# Side-chain replacements in a nanobody designed against an RNA polymerase alpha subunit C-terminal domain-containing protein

The target is an RNA polymerase alpha subunit C-terminal domain-containing protein from Desulfitobacterium metallireducens.

Target sequence: MGLVEEDNEWEESCSMVIEGKATRFICDLCQKEYSTREAAEKCQEWCQRFVDSPNLTNLKLSPRVFNALYRAKIYTVSDLKKHSEEELLVIEGFGRKSVLEVREKLKQYEEVL

Starting nanobody, numbered sequentially along the chain: QVQLVESGGGVVQAGGSLRLSCAASGSVSVFIMMAWYRQAPGNVRRLVAAINVVRGTTNYEDSVRGRFTISRDNAENTVSLQMNSLKPEDTAIYYCNVLAVDLEEDDAFASWGQGTQVTVSS

Predicted starting complex, target first:
């Protein structure tokens, strides 16, 4: 242990190692830790969205259709159901074949539930 | 912006085993889902197995259930696929896929690996 002075080696008197506990904020859904409350809250909001509805992987869509939906910010089954088939046809890369795939995969998903 | 690197592919005799690994690097805040797809010659890419990280569930294609096991290493952002009792029908290019959130960009995205070849000879 040393002492701290303005411009001398005594600065060490006030610079001792003390055991501290850093405050951590945790998303209660995925258990990831953050140094700020704001980051943990954003994480929780995103995780809650995927808890509130299954993500699109559950539909077993082709990668092409899956990627087109994600580019359109349609991430969950709930998001997808909010769109009419006409609205889906406006999505870039979506034609009638893609809409038919979505319709069939949603039907199959719901039958297993 | 996440890069996915698959490893562990190769040539194996029918009845054998392989373990695929996929390591994620880059800017990812939260993983939502980690998965393996495969594409057999002349066919479309299809889901093989997935882990839903938030829900804590797994899902398998019927043809691999009981033979393949997907697992995740929480500490390394790595997903693996243990493939046992391999059949010639399992011959395909295997692709790693993740769904993730970038909290800074406030956006979700999907990322794909370049693929690793698995060949099962009879």
């Amino acid at each position: 242990m040393g002492l701290v002075e303005e411009d001398n080696e005594w600065e060490e008197s006030c610079s001792m190692v003390i055991e501290g506990k850093a405050t951590r904020f945790i998303c209660d859904l995925c258990q990831k830790e953050y140094s700020t409350r704001e980051a943990a809250e954003k994480c929780q909001e995103w995780c809650q969205r995927f808890v509130d509805s299954p993500n699109l992987t559950n539909l077993k869509l082709s990668p092409r259709v899956f990627n087109a939906l994600y580019r359109a910010k349609i991430y969950t089954v709930s998001d997808l159901k909010k769109h009419s088939e006409e609205e889906l046809l406006v999505i870039e890369g979506f034609g009638r074949k893609s809409v038919l795939e979505v319709r069939e995969k949603l039907k199959q998903y719901e039958e297993v539930l | 912006q996440v890069q996915l690197v698959e490893s562990g592919g190769g040539v194996v005799q029918a009845g054998g085993s392989l373990r695929l690994s996929c390591a994620a690097s880059g800017s990812v805040s939260v993983f939502i889902m980690m998965a393996w797809y495969r594409q057999a010659p002349g066919n479309v890419r299809r889901l093989v197995a997935a882990i839903n990280v938030v829900r804590g569930t797994t899902n398998y294609e019927d043809s691999v259930r009981g033979r393949f096991t997907i697992s995740r290493d929480n500490a390394e952002n790595t997903v693996s696929l243990q493939m046992n009792s391999l059949k010639p029908e399992d011959t395909a290019i295997y692709y790693c896929n993740v769904l993730a959130v970038d909290l800074e960009e406030d956006d979700a995205f999907a990322s794909w690996g370049q693929g690793t070849q698995v060949t099962v000879s009879s």

All structures and binding outcomes described here are computed predictions, not measurements.

1. With L99→Q/L103→E in CDR3, computed binding falls sharply. In the starting template, L99 lies against target N55, F66 and Y70, while L103 meets target Y34, K42 and C43 and forms a backbone hydrogen bond to K42. The variant cannot be placed reliably, so its contacts are unknown. Polar groups probably suit these largely nonpolar patches poorly.

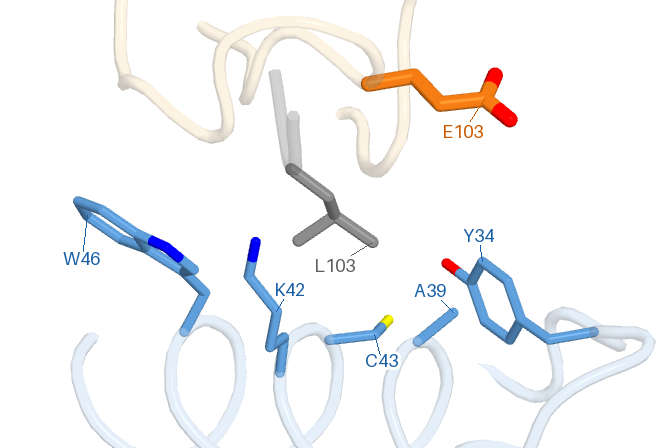
L103→E overlaid on the starting pose near target Y34, K42 and C43, with the old side chain gray, the new one orange and target residues blue. Throughout, dashed lines are the polar contacts of just the one model drawn; some don't hold up in repeat predictions, and the text doesn't count them.

2. The pair M33→N/N59→Y raises computed binding. In CDR1, methionine contact with target T57 gives way to an asparagine that lies against target N55 and hydrogen-bonds to it. In CDR2, N59 has no stable partner, whereas the longer tyrosine reaches target K60, adding surface contact and a hydrogen bond. Either gain could contribute, and this design becomes the template.

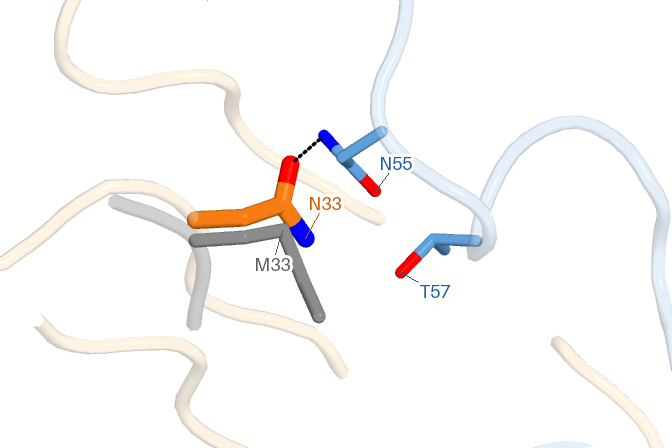
M33→N beside target N55 and T57.

3. Computed binding drops steeply for I32→V/D106→M. The smaller valine still touches target F50. Methionine rests against target K42 and W46 but loses the aspartate's hydrogen bond to W46, and the backbone bond from binder L103 to target K42 also disappears. The added nonpolar contact may be poor compensation for two hydrogen bonds.

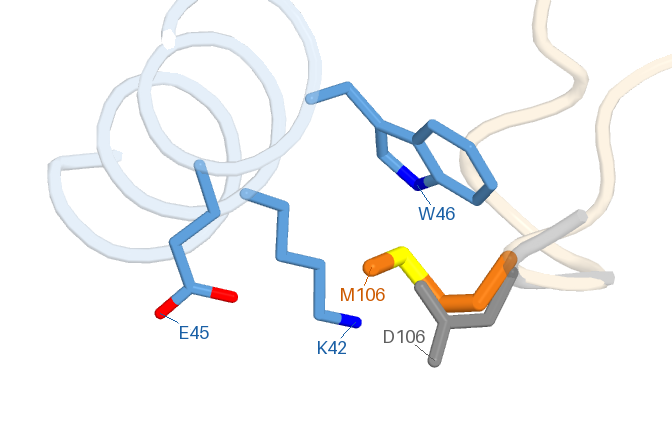
D106→M with target K42, E45 and W46.

4. I32→L/N97→D sends computed binding far down. Leucine keeps the contact with target F50, while position 97 loses its faint contact with target T57 and F66. Binder N33 and L99 no longer lie snugly against target N55, and binder Y59 loses its hydrogen bond to target K60. Altered branching or the new charge may disturb the fit beyond the replaced sites.

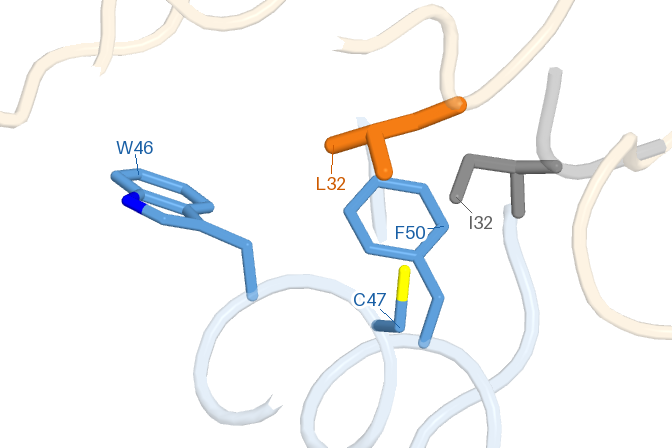
I32→L near target W46, C47 and F50.

5. For N33→Y/L103→I, computed binding goes down. Y33 touches target T57 but gives up the hydrogen bond to target N55. I103 exchanges target Y34 for A39 and loses the backbone bond to target K42, suggesting that shape matters here as well as hydrophobicity. Binder V30, L47 and Y59 also lose contacts.

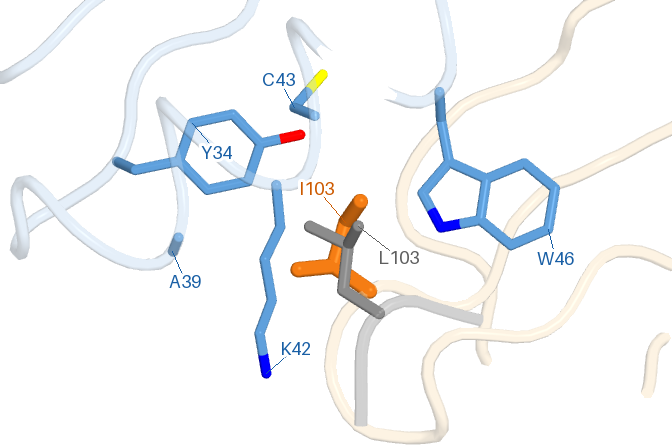
L103→I among target Y34, A39, K42 and C43.

6. A large fall in computed binding follows Y59→K/D107→K. K59 leaves target K60 for target N58 and Y109. K107 loses the salt bridge to target K73 and only grazes target W46. Both replacements put a positive charge where the partner is a lysine, so repulsion is a plausible cause.

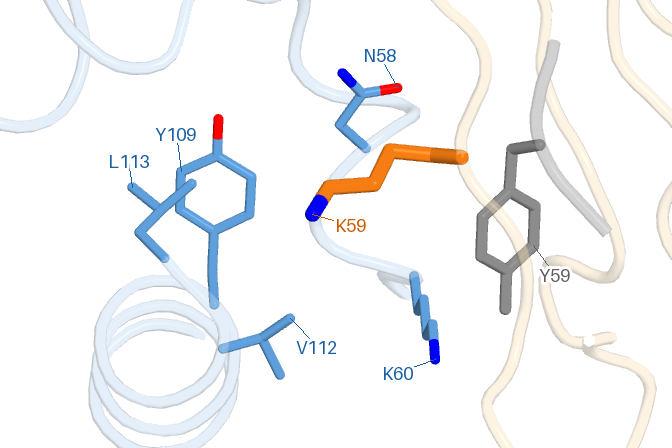
Y59→K with target N58, K60 and Y109.

7. With V30→A/D107→E, computed binding goes up. Both positions make less contact: alanine only brushes target C30 and C43, which valine meets closely, and glutamate does not retain the salt bridge to target K73. However, binder V28 gains a backbone hydrogen bond to target K32, and binder V54 gains target F50 and V51. The loops may settle better against the target, and this design is the new template.

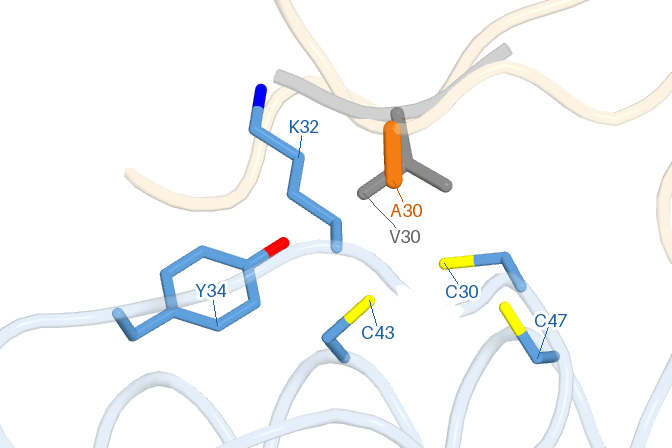
V30→A near target C30, Y34 and C43.

8. S29→V/V54→L leaves computed binding about level. Position 29 is only marginally in touch with target K32 in either form. L54 adds target C30 to the existing contacts with C47, F50 and V51, but binder V28 loses its backbone bond to target K32. Gain and loss may cancel, and the template is retained.

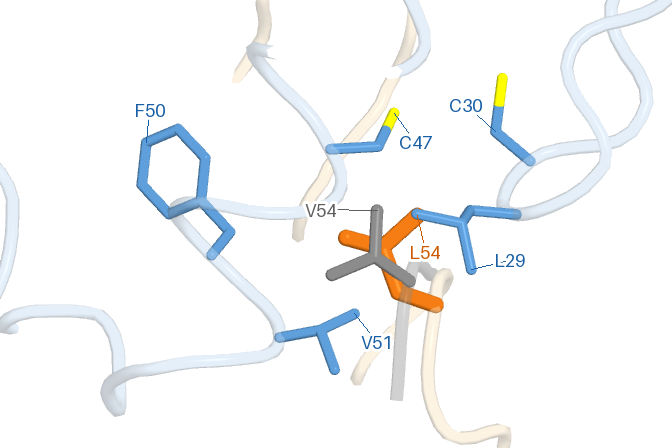
V54→L against target C30, C47, F50 and V51.

9. The combination V53→A/L99→R lowers computed binding greatly. Position 53 remains at the fringe of target L29 and C30. R99 keeps target F66 but loses N55 and Y70, perhaps because a long, charged side chain fits this aromatic patch poorly. Binder V28, A30 and R72 gain contacts, but the V28 backbone bond and the framework contacts of binder R45 and L47 are lost.

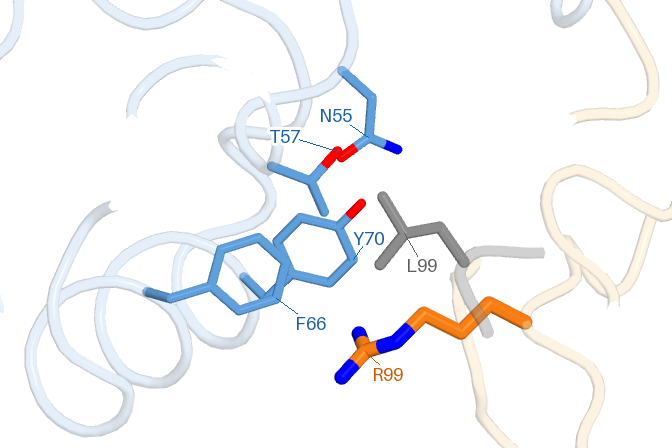
L99→R with target N55, F66 and Y70.

10. Computed binding goes down sharply with I32→R/R55→K. R32 retains target F50, adds C47 and hydrogen-bonds to the C43 backbone. K55 still touches target V51 but loses the arginine's hydrogen bond to that residue's backbone and its contact with target P54. Binder V54 and A108 both lose target F50, suggesting a disturbed fit around that ring.

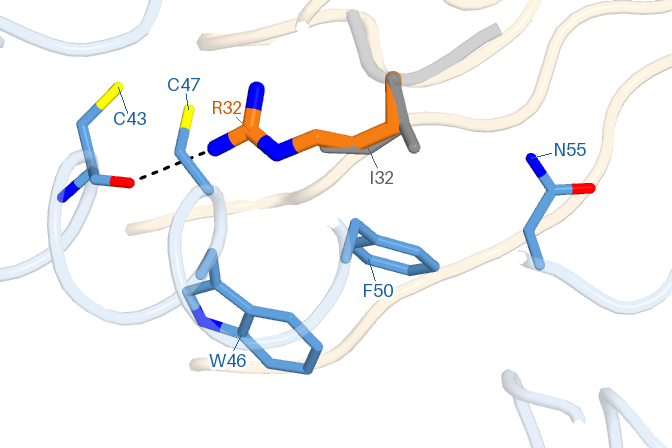
I32→R beside target C43, C47 and F50.

11. I32→T/N52→S reduces computed binding. Threonine keeps target F50 and adds a hydrogen bond to target N55, which the shortened residue 52 no longer brushes. The new bond apparently fails to offset losses elsewhere: binder N33 with target N55, binder A108 with target F50, and the backbone bond of binder V28.

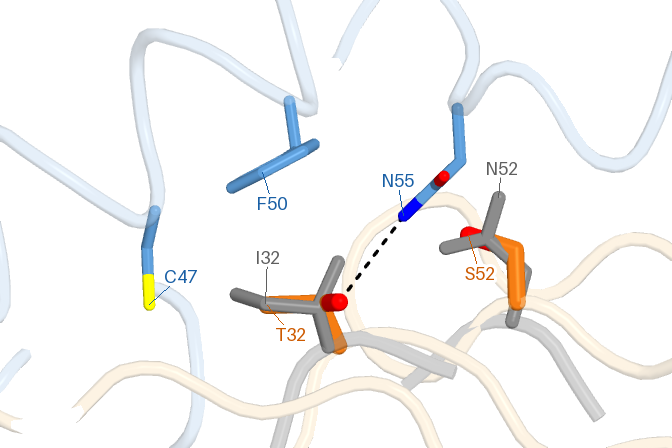
I32→T/N52→S near target C47, F50 and N55.

12. Computed binding rises with N52→D/A110→P. Residue 52 stays at the edge of target N55. Proline extends the alanine's contact with target F66 to N67 and Y70, and binder W112 also gains F66. The proline ring plausibly fills space along this helix and stiffens CDR3, although its effect is not separated from that of D52. Both replacements enter the template.

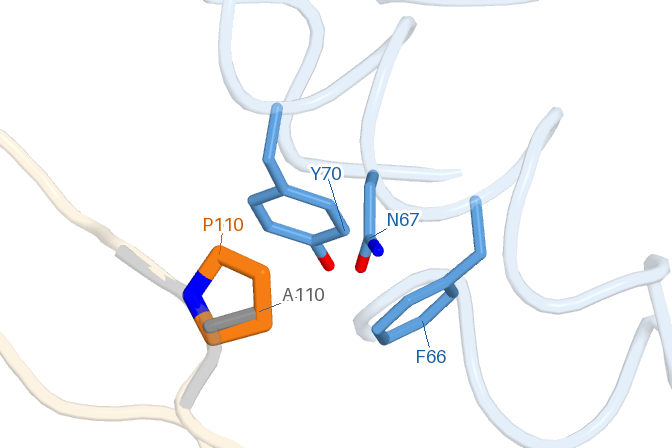
A110→P against target F66, N67 and Y70.

13. With N33→T/Y59→W, computed binding declines. In the template, N33 hydrogen-bonds to both target N55 and T57, whereas threonine bonds only to N55 and simply touches T57. Tryptophan keeps contact with target K60 but loses the tyrosine's hydrogen bond. These two bonds seem to outweigh new contacts made by binder L47 and A108.

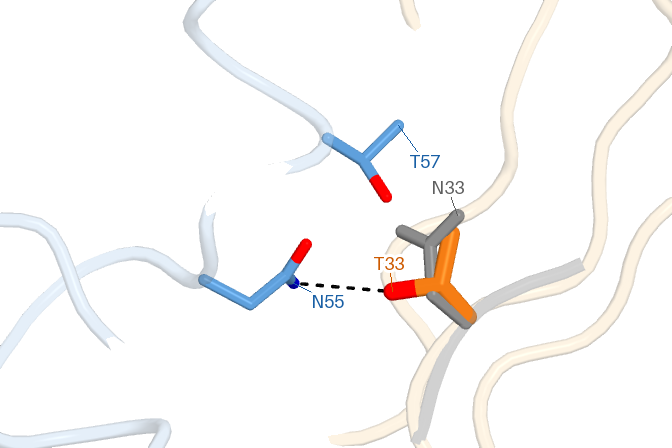
N33→T beside target N55 and T57.

14. S29→F/V101→M produces a large drop in computed binding. In the current template, S29 forms backbone hydrogen bonds to target K32 and Y34, and F29 keeps neither. M101 touches target W46, as valine does. Binder L103 loses its backbone bond, A108 loses target F50, and W112 loses target F66. Extra bulk at either site may displace the loops.

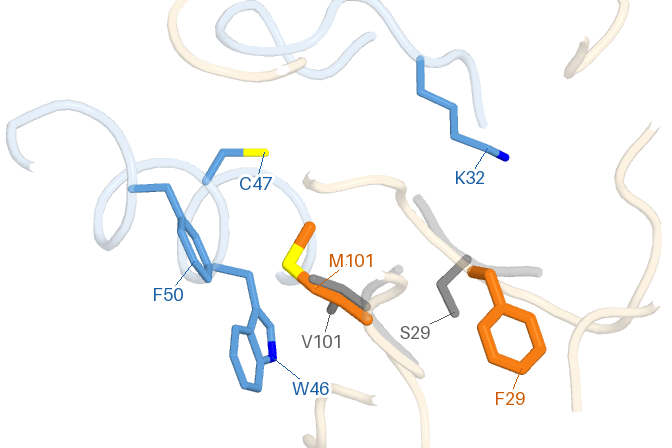
V101→M/S29→F with target K32, W46 and F50.

15. Computed binding is lower for A50→P/Y59→K. Proline, like alanine, makes little contact with target T57 and N58, though it may strain the binder's strand. K59 again abandons target K60, consistent with repulsion, and only skims target V112. Hydrogen bonds from binder S29 to target K32 and from binder N33 to target T57 also disappear.

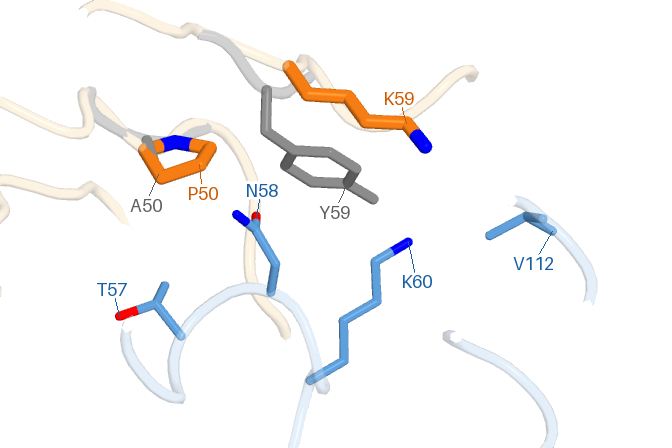
Y59→K/A50→P near target T57, N58 and K60.

16. Under N33→T/L99→F, computed binding falls steeply. T33 again lacks the hydrogen bond to target T57. F99 keeps the leucine's current partners, target F50, N55 and Y70, and adds target Y75. However, binder A108 loses target F50 and binder Y59 loses its hydrogen bond to target K60, so the larger ring may hinder its neighbours.

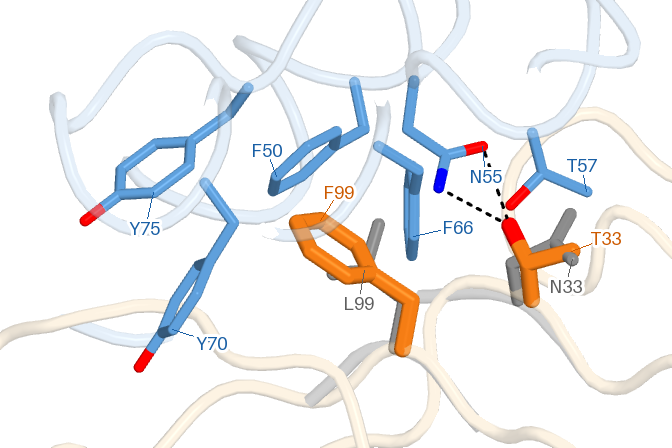
L99→F/N33→T with target F50, N55, T57 and Y75.

17. N97→L/L99→F takes computed binding far down. L97 makes firmer contact with target F66 than asparagine does, while F99 gains target Y75 but loses N55. Binder A108 loses target F50 and its backbone bond to Y75, and binder W112 loses target F66. Both F99 designs thus separate A108 from target F50, which suggests crowding.

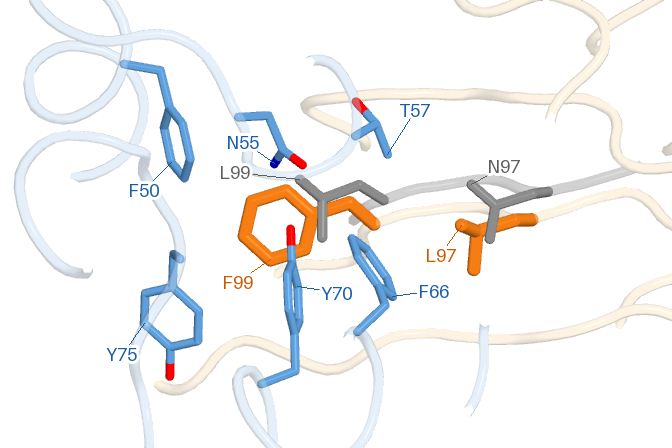
L99→F/N97→L with target F50, F66, Y70 and Y75.

Design 12 is the best overall, carrying V30→A/M33→N/N52→D/N59→Y/D107→E/A110→P. Its computed binding is far above that of the start, and its interface is predicted with confidence.

Final sequence: QVQLVESGGGVVQAGGSLRLSCAASGSVSAFINMAWYRQAPGNVRRLVAAIDVVRGTTYYEDSVRGRFTISRDNAENTVSLQMNSLKPEDTAIYYCNVLAVDLEEDEAFPSWGQGTQVTVSS

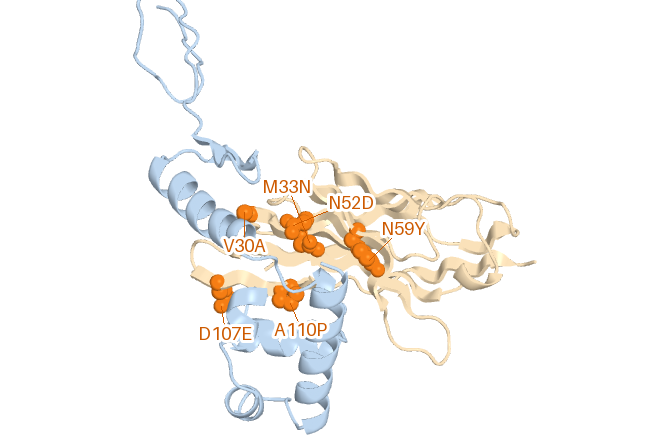
The whole final complex, with the target pale blue, the binder pale orange and side chains that differ from the start as orange spheres.

Because every design pairs two replacements, preferences at single positions are inferences. The predictions favor compact nonpolar side chains over the target's aromatic surface: binder I32 and V54 at target C47 and F50, L99 at target F50 and Y70, V101 and A108 at target W46, and P110 at target F66 and Y70. Binder L103 covers target Y34, K42 and C43, while framework R45, L47 and W112 extend the interface over target T57, P63 and F66.

Around this core, the predictions favor well-placed hydrogen bonds: binder N33 to target N55 and T57, R55 to the target V51 backbone, Y59 to target K60, and D106 to target W46. Backbone bonds from binder V28, S29, L103 and A108 also appear worth preserving, whereas the salt bridge to target K73 seems dispensable. The predictions disfavor designs that replace binder I32, L99 or L103, add bulk at binder positions 29 and 101 together, or place lysine opposite target K60 or K73.